User: The target is the Thoeris protein ThsB TIR-like domain-containing protein from Mesangiospermae, possibly just one domain of it.

Target sequence: MENPVKKVLLTSNGDEISQNIAYHLVNRGCRVVLMGEENCLRNVAQEISASLKRNDKIEVVAVDMEDDKEVSFDQAVDKAWRILGNFDAFVHCYTYEGIH

Starting minibinder: MSEEEEEEEEERLRVRSYANYGIIIIKAKSIKSIKKAVRKFRKKSVKKISESELKKAIEMIFKVLN

Here is the predicted structure of the unmutated complex.
């Protein structure tokens, strides 16, 4: 393998910022796991996969980003690690709408 | 400012640089370091950013990956 595939764990609430990051990572050949709310992120993953025709490069791991229990996040990371085998980077790009 | 304060300031600047918009970019070394990073930053929110700022963040991610 002449160019090793880079693997990124990305937190996302499905907003335009994190979706743009995920899009560009996948477009340049990265494998991405999105971490956050399942239904929202599955839509994001599906849109990116369809747009770039790369359905094996983006996956979703569900976690409630507002969960108080740190173990929930450890378990989400474990699941992402099993999917990717390792990580090259973690990118935190989660938007909490602070209106409420 | 002493050398220790300058080193601490540079480290804080590197973290602030990645976090200026709330986007945090960490090169992975182990699953333990990733878990620690997720626990530390999970409540941090990304600020509204321009397209120019987003492009810089994407460039920084690829710099970390390479």
């Amino acid at each position: 393998m002449e160019n090793p595939v880079k693997k990124v764990l990305l937190t996302s609430n499905g907003d335009e910022i994190s979706q743009n990051i995920a899009y560009h990572l996948v477009n340049r050949g990265c494998r991405v796991v999105l971490m956050g709310e399942e239904n929202c992120l599955r839509n994001v993953a599906q849109e990116i996969s369809a747009s770039l025709k790369r359905n094996d490069k983006i996956e979703v791991v569900a976690v409630d980003m507002e969960d108080d229990k740190e173990v929930s996040f450890d378990q989400a990371v474990d699941k992402a690690w099993r999917i990717l085998g390792n990580f090259d980077a973690f990118v935190h790009c989660y938007t909490y709408e602070g209106i409420h | 400012m002493s050398e220790e304060e300058e080193e601490e300031e540079e480290e804080r600047l590197r973290v602030r640089s990645y976090a200026n918009y709330g986007i945090i970019i960490i090169k992975a070394k182990s699953i333990k370091s990733i878990k620690k990073a997720v626990r530390k930053f999970r409540k941090k929110s990304v600020k509204k950013i321009s397209e120019s700022e987003l492009k810089k963040a994407i460039e920084m991610i690829f710099k970390v990956l390479n």

Every structure and binding outcome here is computed, not measured.

The first trial swaps R to W at position 42 and K to R at position 44, in a binder loop. R42 touches target F73 and hydrogen-bonds to D67 and Y96, while K44's backbone bonds to target H92. Do the swaps reduce binding?

Model: No, predicted binding holds. W42 trades the bond to target D67 for packing against M65 and D67, perhaps an even exchange, and R44 keeps the backbone bond. The starting sequence remains the working design.

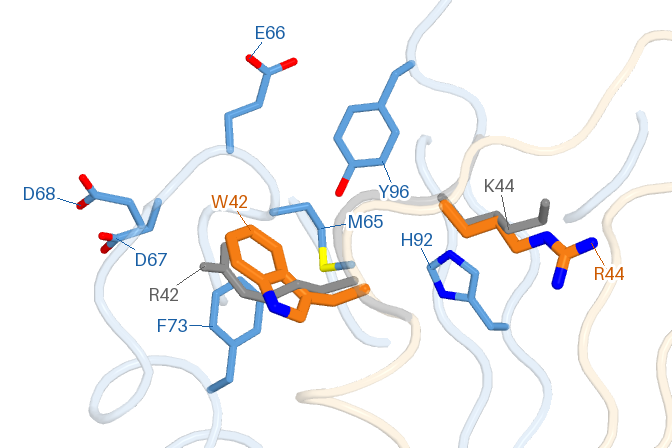
R to W at position 42 and K to R at position 44 near target D67, F73 and H92, with old side chains gray, new ones orange and target residues blue. These views use one predicted model apiece and draw its polar contacts as dashes; the text counts only contacts that most of the models share.

User: Next are I to V at positions 24 and 26, which pair with target H92 and F90 along the binder's strand, and V to L at position 38, which meets target M35, F73, V77 and F90 from helix 2. Stronger or weaker?

Model: A stronger binder, as predicted, and the new working design. Both valines keep the strand pairing, V26 adds packing against target F90, and L38 rests on F73 and F90. The greasy side chains may fit better around F90, though no single swap can take the credit.

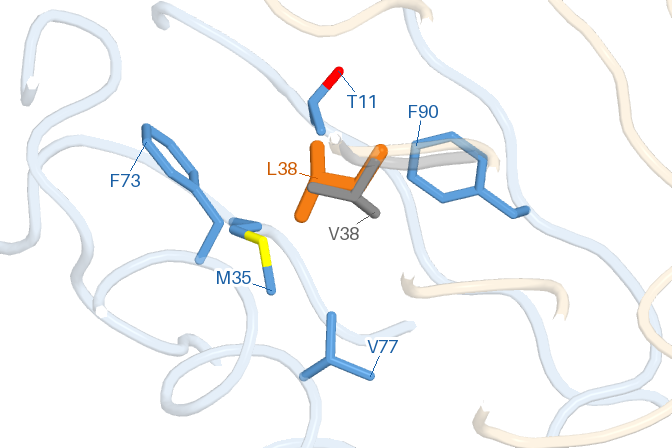
V to L at position 38, with target M35, F73, V77 and F90.

User: Take V to M at position 26, against target F90, plus two loop swaps: A to Y at position 28, against target F87, D88 and A89, and I to L at position 49, against target I17. Does this enhance binding?

Model: No, it reduces predicted binding and is dropped. M26 and L49 keep their partners. Y28 reaches target W81, but binder I34 loses W81 and binder I31 loses target V77. The added bulk may crowd these neighbours.

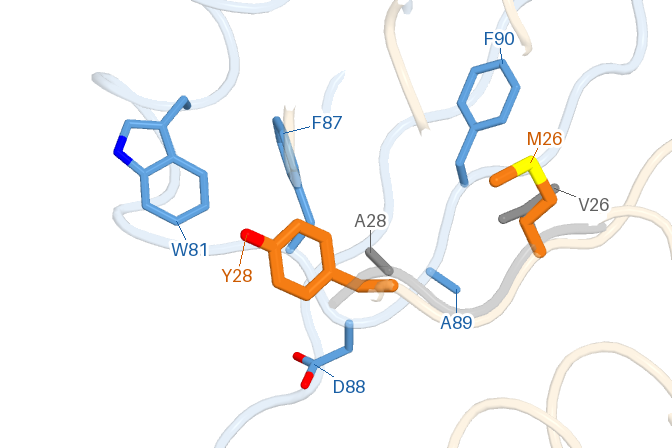
A to Y at position 28 and V to M at position 26, with target W81, F87 and F90.

User: Rate I to L at position 25, a strand contact with target V91, together with L to G at position 38, which lies on target F73 and F90.

Model: Harmful, the model suggests, so neither is kept. Both new residues only graze the target. Glycine removes a hydrophobic side chain and suits helices poorly, though the changed shape at 25 may also contribute.

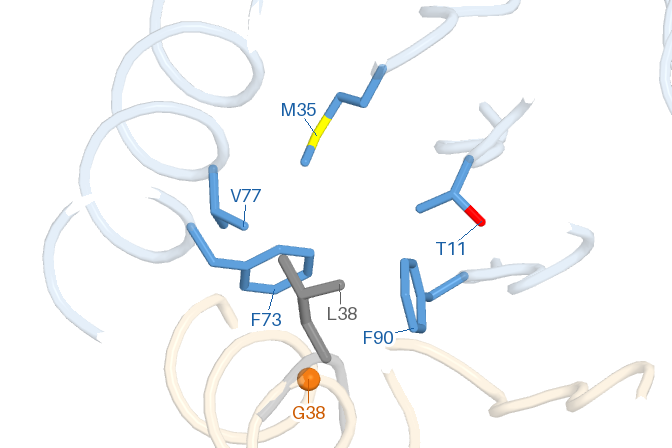
L to G at position 38, with target F73 and F90.

User: Binder A28 meets target F87, D88 and A89, and binder K44 bonds to H92. In the model, do A to V at position 28 and K to I at position 44 tighten or loosen the complex?

Model: They tighten the modelled complex, and both join the working design. V28 keeps its backbone bond to target D88 and adds W81 and F90 to its contacts, while I44 retains the H92 bond. Valine plausibly fills space among the aromatic rings, but its effect is not isolated.

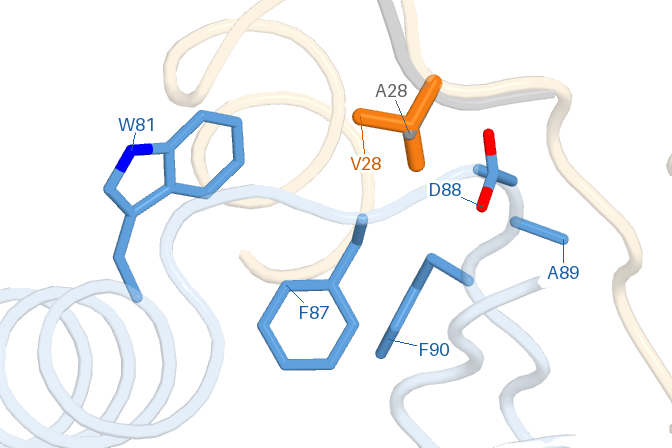
A to V at position 28, with target W81, F87, D88 and F90.

User: Helix 2 takes I to K at position 31, I to L at position 34 and F to Y at position 41. I31 touches target V77, D78 and W81; I34 nestles among target L9, V77, W81, F87 and F90; F41's backbone bonds to target H92. Does binding fall?

Model: No, it holds in the prediction, and the working design stays. K31 gives up target V77 but forms a salt bridge with D78, which may compensate. L34 and Y41 preserve the old contacts.

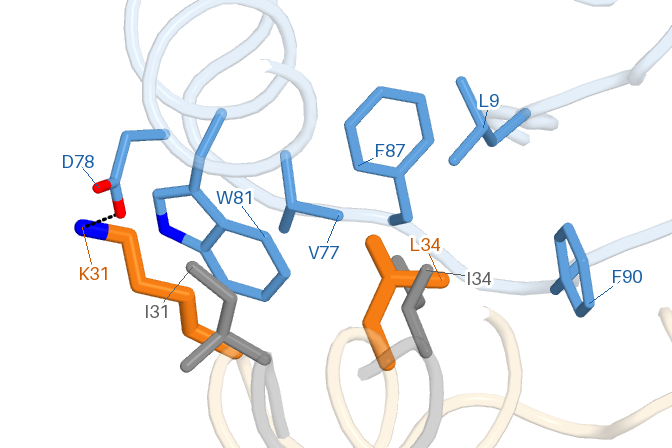
I to L at position 34 and I to K at position 31, with target V77, D78 and W81.

User: Now I to D at position 34, in that hydrophobic cluster, comes with F to L at position 62 and L to E at position 65, in helix 3. F62 contacts target L25 and R28, and L65 contacts target K6, V8, D88 and A89. Stronger or weaker?

Model: A far weaker binder by prediction, so it is discarded. L62 keeps its partners, but D34 has no stable contact and E65 only brushes target K6. Putting carboxylates where greasy side chains were packed is probably costly, although the blame cannot be divided.

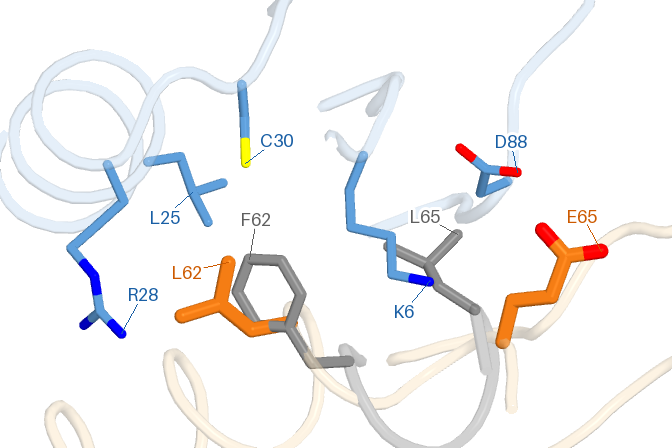
L to E at position 65 and F to L at position 62 near target K6, L25 and R28, with the old binder overlaid on the new pose.

User: Does I to L at position 34, in the same cluster, enhance binding alongside K to S at position 63, a helix 3 site without lasting target contact?

Model: No, computed binding is unaltered, and neither is adopted. L34 reaches the same target residues as isoleucine, likely because it matches in size and hydrophobicity. S63 stays off the interface.

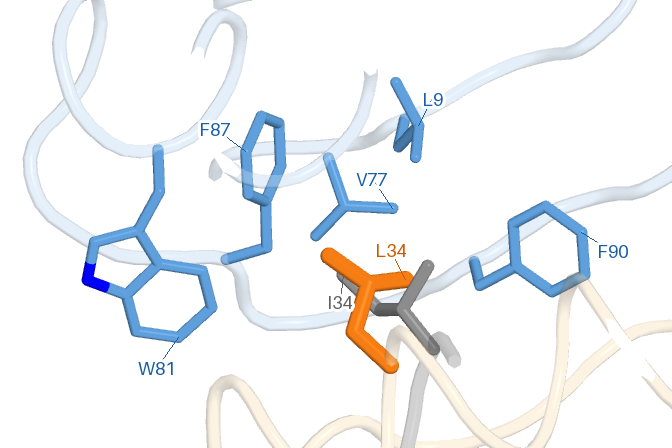
I to L at position 34, with target L9, V77, W81, F87 and F90.

User: Rate I to L at position 34 paired only with F to Y at position 41, whose backbone bonds to target H92.

Model: Most likely neutral, by prediction, so nothing carries forward. L34 fills the cluster, and Y41 keeps a bond that should not need a particular ring. The outcome matches the earlier variant that also had K31, suggesting that lysine makes little difference.

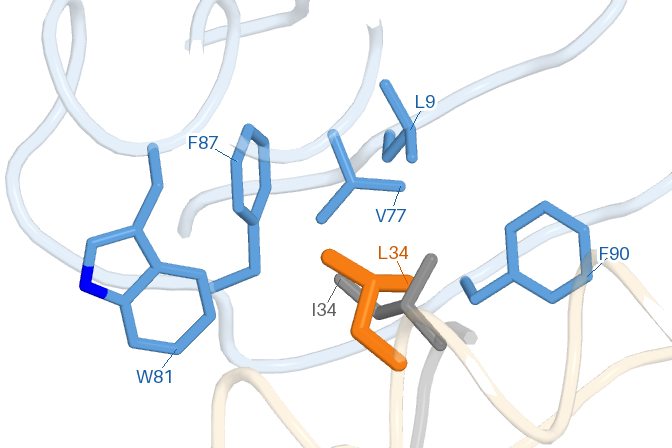
I to L at position 34, with target W81, F87 and F90.

User: Neither binder S50, in a loop, nor K56, in helix 3, holds on to the target. Do S to T at position 50 and K to L at position 56 tighten or loosen the complex?

Model: Neither; modelled binding is about the same, and the working design stands. The new residues also make no lasting contact, which probably explains it.

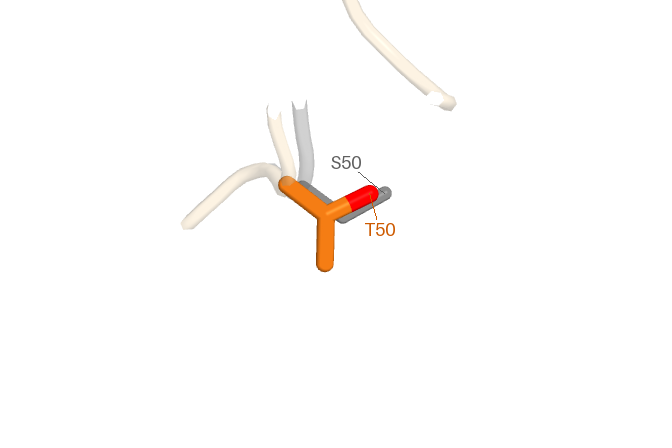
S to T at position 50, with no target residue close enough to draw.

User: Consider I to K at position 31, I to P at position 44 and V to K at position 46. I31 touches target V77, D78 and W81. In the loop, I44 bonds to target H92, and V46 lies against target I17, C93 and Y94, pairing backbones with Y94. Does this reduce binding?

Model: Yes, predicted binding drops, and the swaps are left behind. K31 bridges to target D78, P44 meets Y94 and Y96, and K46 shifts to Y96. The loop loses hydrogen bonds to target H92, Y94 and Y96. Since K31 is tolerated elsewhere, the likelier causes are proline's constrained backbone, the charge at 46, or both.

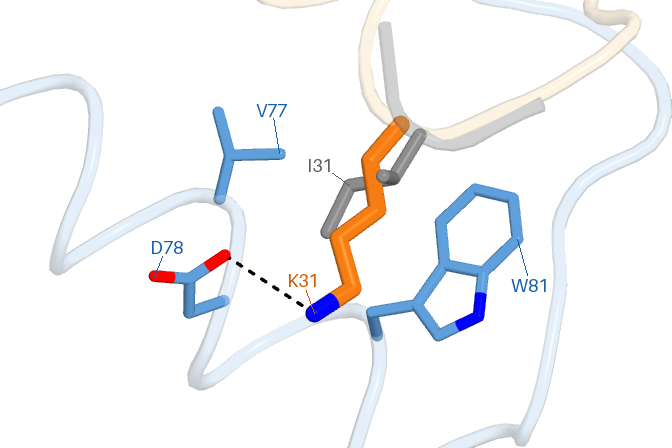
I to K at position 31, with target V77, D78 and W81.

User: I to K at position 31, beside target D78, now comes with I to V at position 23, a loop contact with target C93, and S to M at position 33, off the interface in helix 2. Stronger or weaker?

Model: Neither; it is predicted to bind equivalently and is not kept. V23 only skims the target, K31 adds its salt bridge, and M33 finds no partner. Small gains and losses may cancel.

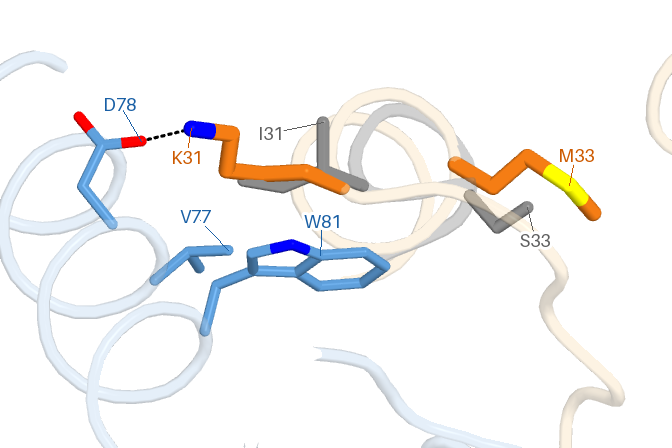
I to K at position 31 and S to M at position 33, with target V77, D78 and W81.

User: Do I to K at position 31 and I to L at position 34, both against target W81, enhance binding together with I to L at position 49, against target I17?

Model: No, expected binding is unaltered, as is the working design. K31 pairs with target D78, and both leucines keep the old contacts. With L49 tolerated here, the earlier loss more likely stems from binder M26 or Y28.

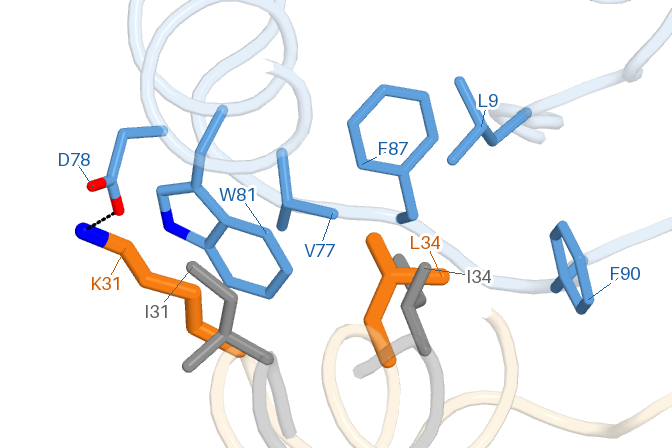
I to L at position 34 and I to K at position 31, with target D78, W81 and F90.

User: Rate I to K at position 31, next to target D78, with I to V at position 34, where isoleucine spans target L9, V77, W81, F87 and F90.

Model: Probably neutral in the model, and not adopted. K31 again bridges to target D78, while the shorter V34 loses L9 and F87 but keeps the rest. The cluster seems to accept a somewhat smaller hydrophobic residue.

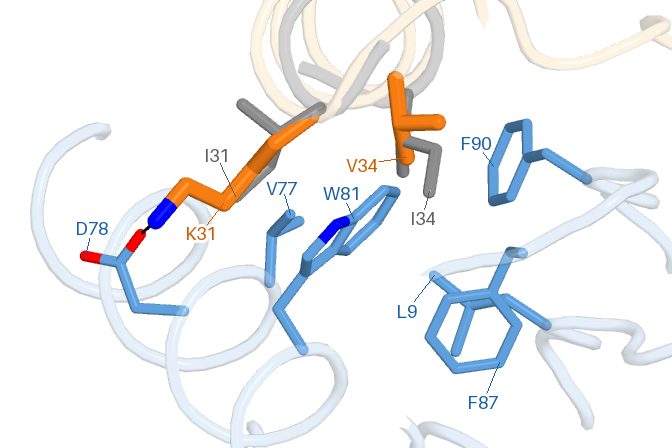
I to V at position 34 and I to K at position 31, with target L9, D78, W81 and F87.

User: Binder K35, in helix 2, touches target D74 and V77 and bridges to D78. Binder I61, in helix 3, rests on target V91. Do K to R at position 35 and I to R at position 61 tighten or loosen the complex?

Model: They greatly loosen the modelled complex and are dropped. R35 bridges to target D74 and D78 but leaves V77, R61 has no stable contact, and binder S45 lets go of target Y96. A charge facing hydrophobic V91 is a plausible cause, though neither swap is tested alone.

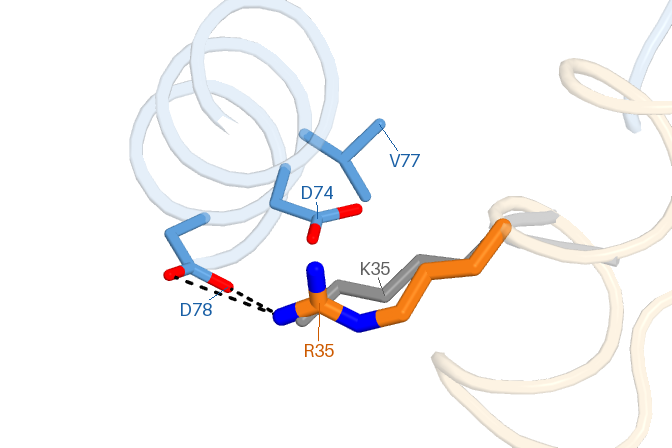
K to R at position 35, with target D74, V77 and D78.

User: Does I to L at position 34, in the cluster, enhance binding with L to I at position 65, which contacts target K6, V8, D88 and A89?

Model: No, predicted binding stays level, so the working design remains. L34 keeps its partners, and I65 loses only target V8. Unlike glutamate, isoleucine retains the backbone bond to K6, perhaps because it still packs there.

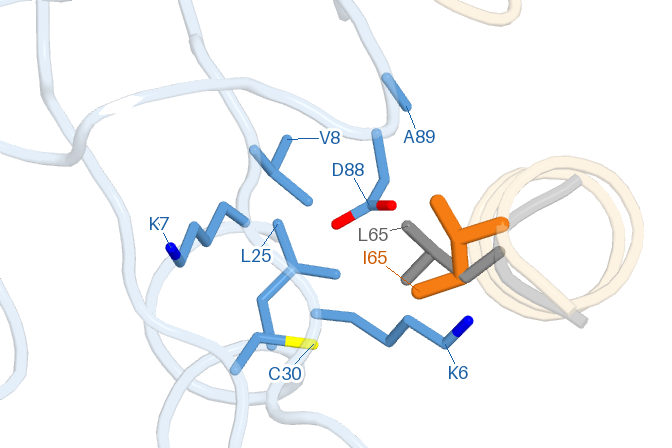
L to I at position 65, with target K6, V8, D88 and A89.

User: A to I at position 19, off the interface in helix 1, joins I to K at position 31 and I to L at position 34, both against target V77 and W81. Does this reduce binding?

Model: No, computed binding holds, and nothing is carried forward. I19 makes no lasting contact, K31 bridges to target D78, and L34 fills the cluster, so the interface probably changes little.

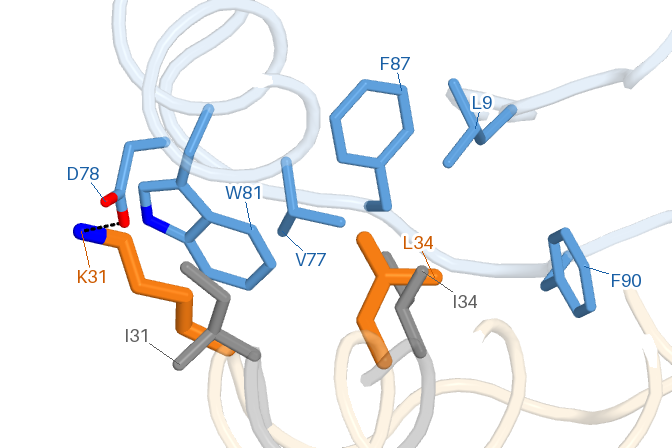
I to L at position 34 and I to K at position 31, with target V77, D78, W81 and F87.

User: Which design is best overall, and what does this target want?

Model: The best predicted binder improves on the start with I to V at positions 24 and 26, A to V at position 28, V to L at position 38 and K to I at position 44.

Final sequence: MSEEEEEEEEERLRVRSYANYGIVIVKVKSIKSIKKALRKFRKISVKKISESELKKAIEMIFKVLN

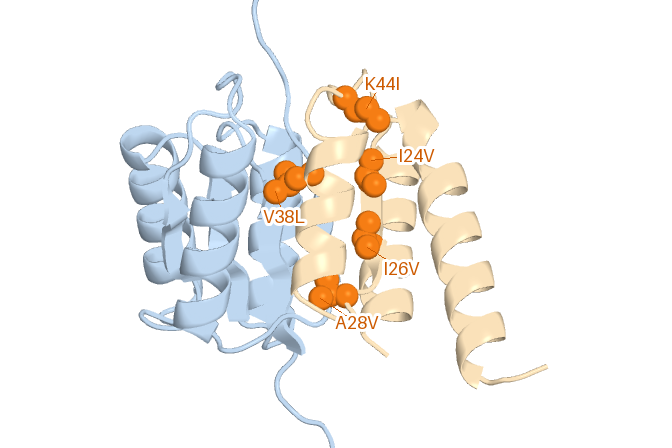
The whole final complex, with the target pale blue, the binder pale orange and side chains that differ from the start as orange spheres.

The predictions favor a binder whose backbone at 24, 26 and 28 pairs with target H92, F90 and D88, with compact valines at those sites. Binder positions 28, 34 and 38 cover the hydrophobic patch around target W81, F87 and F90. Leucine suits 38, while 34 accepts isoleucine, leucine or valine. Nearby, binder K35 and R39 complement the acidic target D78, D74 and E70, and 31 takes isoleucine or lysine. Hydrophobic residues at binder 46, 61 and 65 meet target I17, V91 and A89, and the loop from 42 to 46 hydrogen-bonds to target H92, Y94 and Y96.

Judging from combined swaps, the predictions disfavor charge at 34, 46, 61 or 65, glycine at 38, proline at 44, and extra bulk at 26 and 28 together. They favor snug hydrophobic packing that leaves the backbone bonds intact.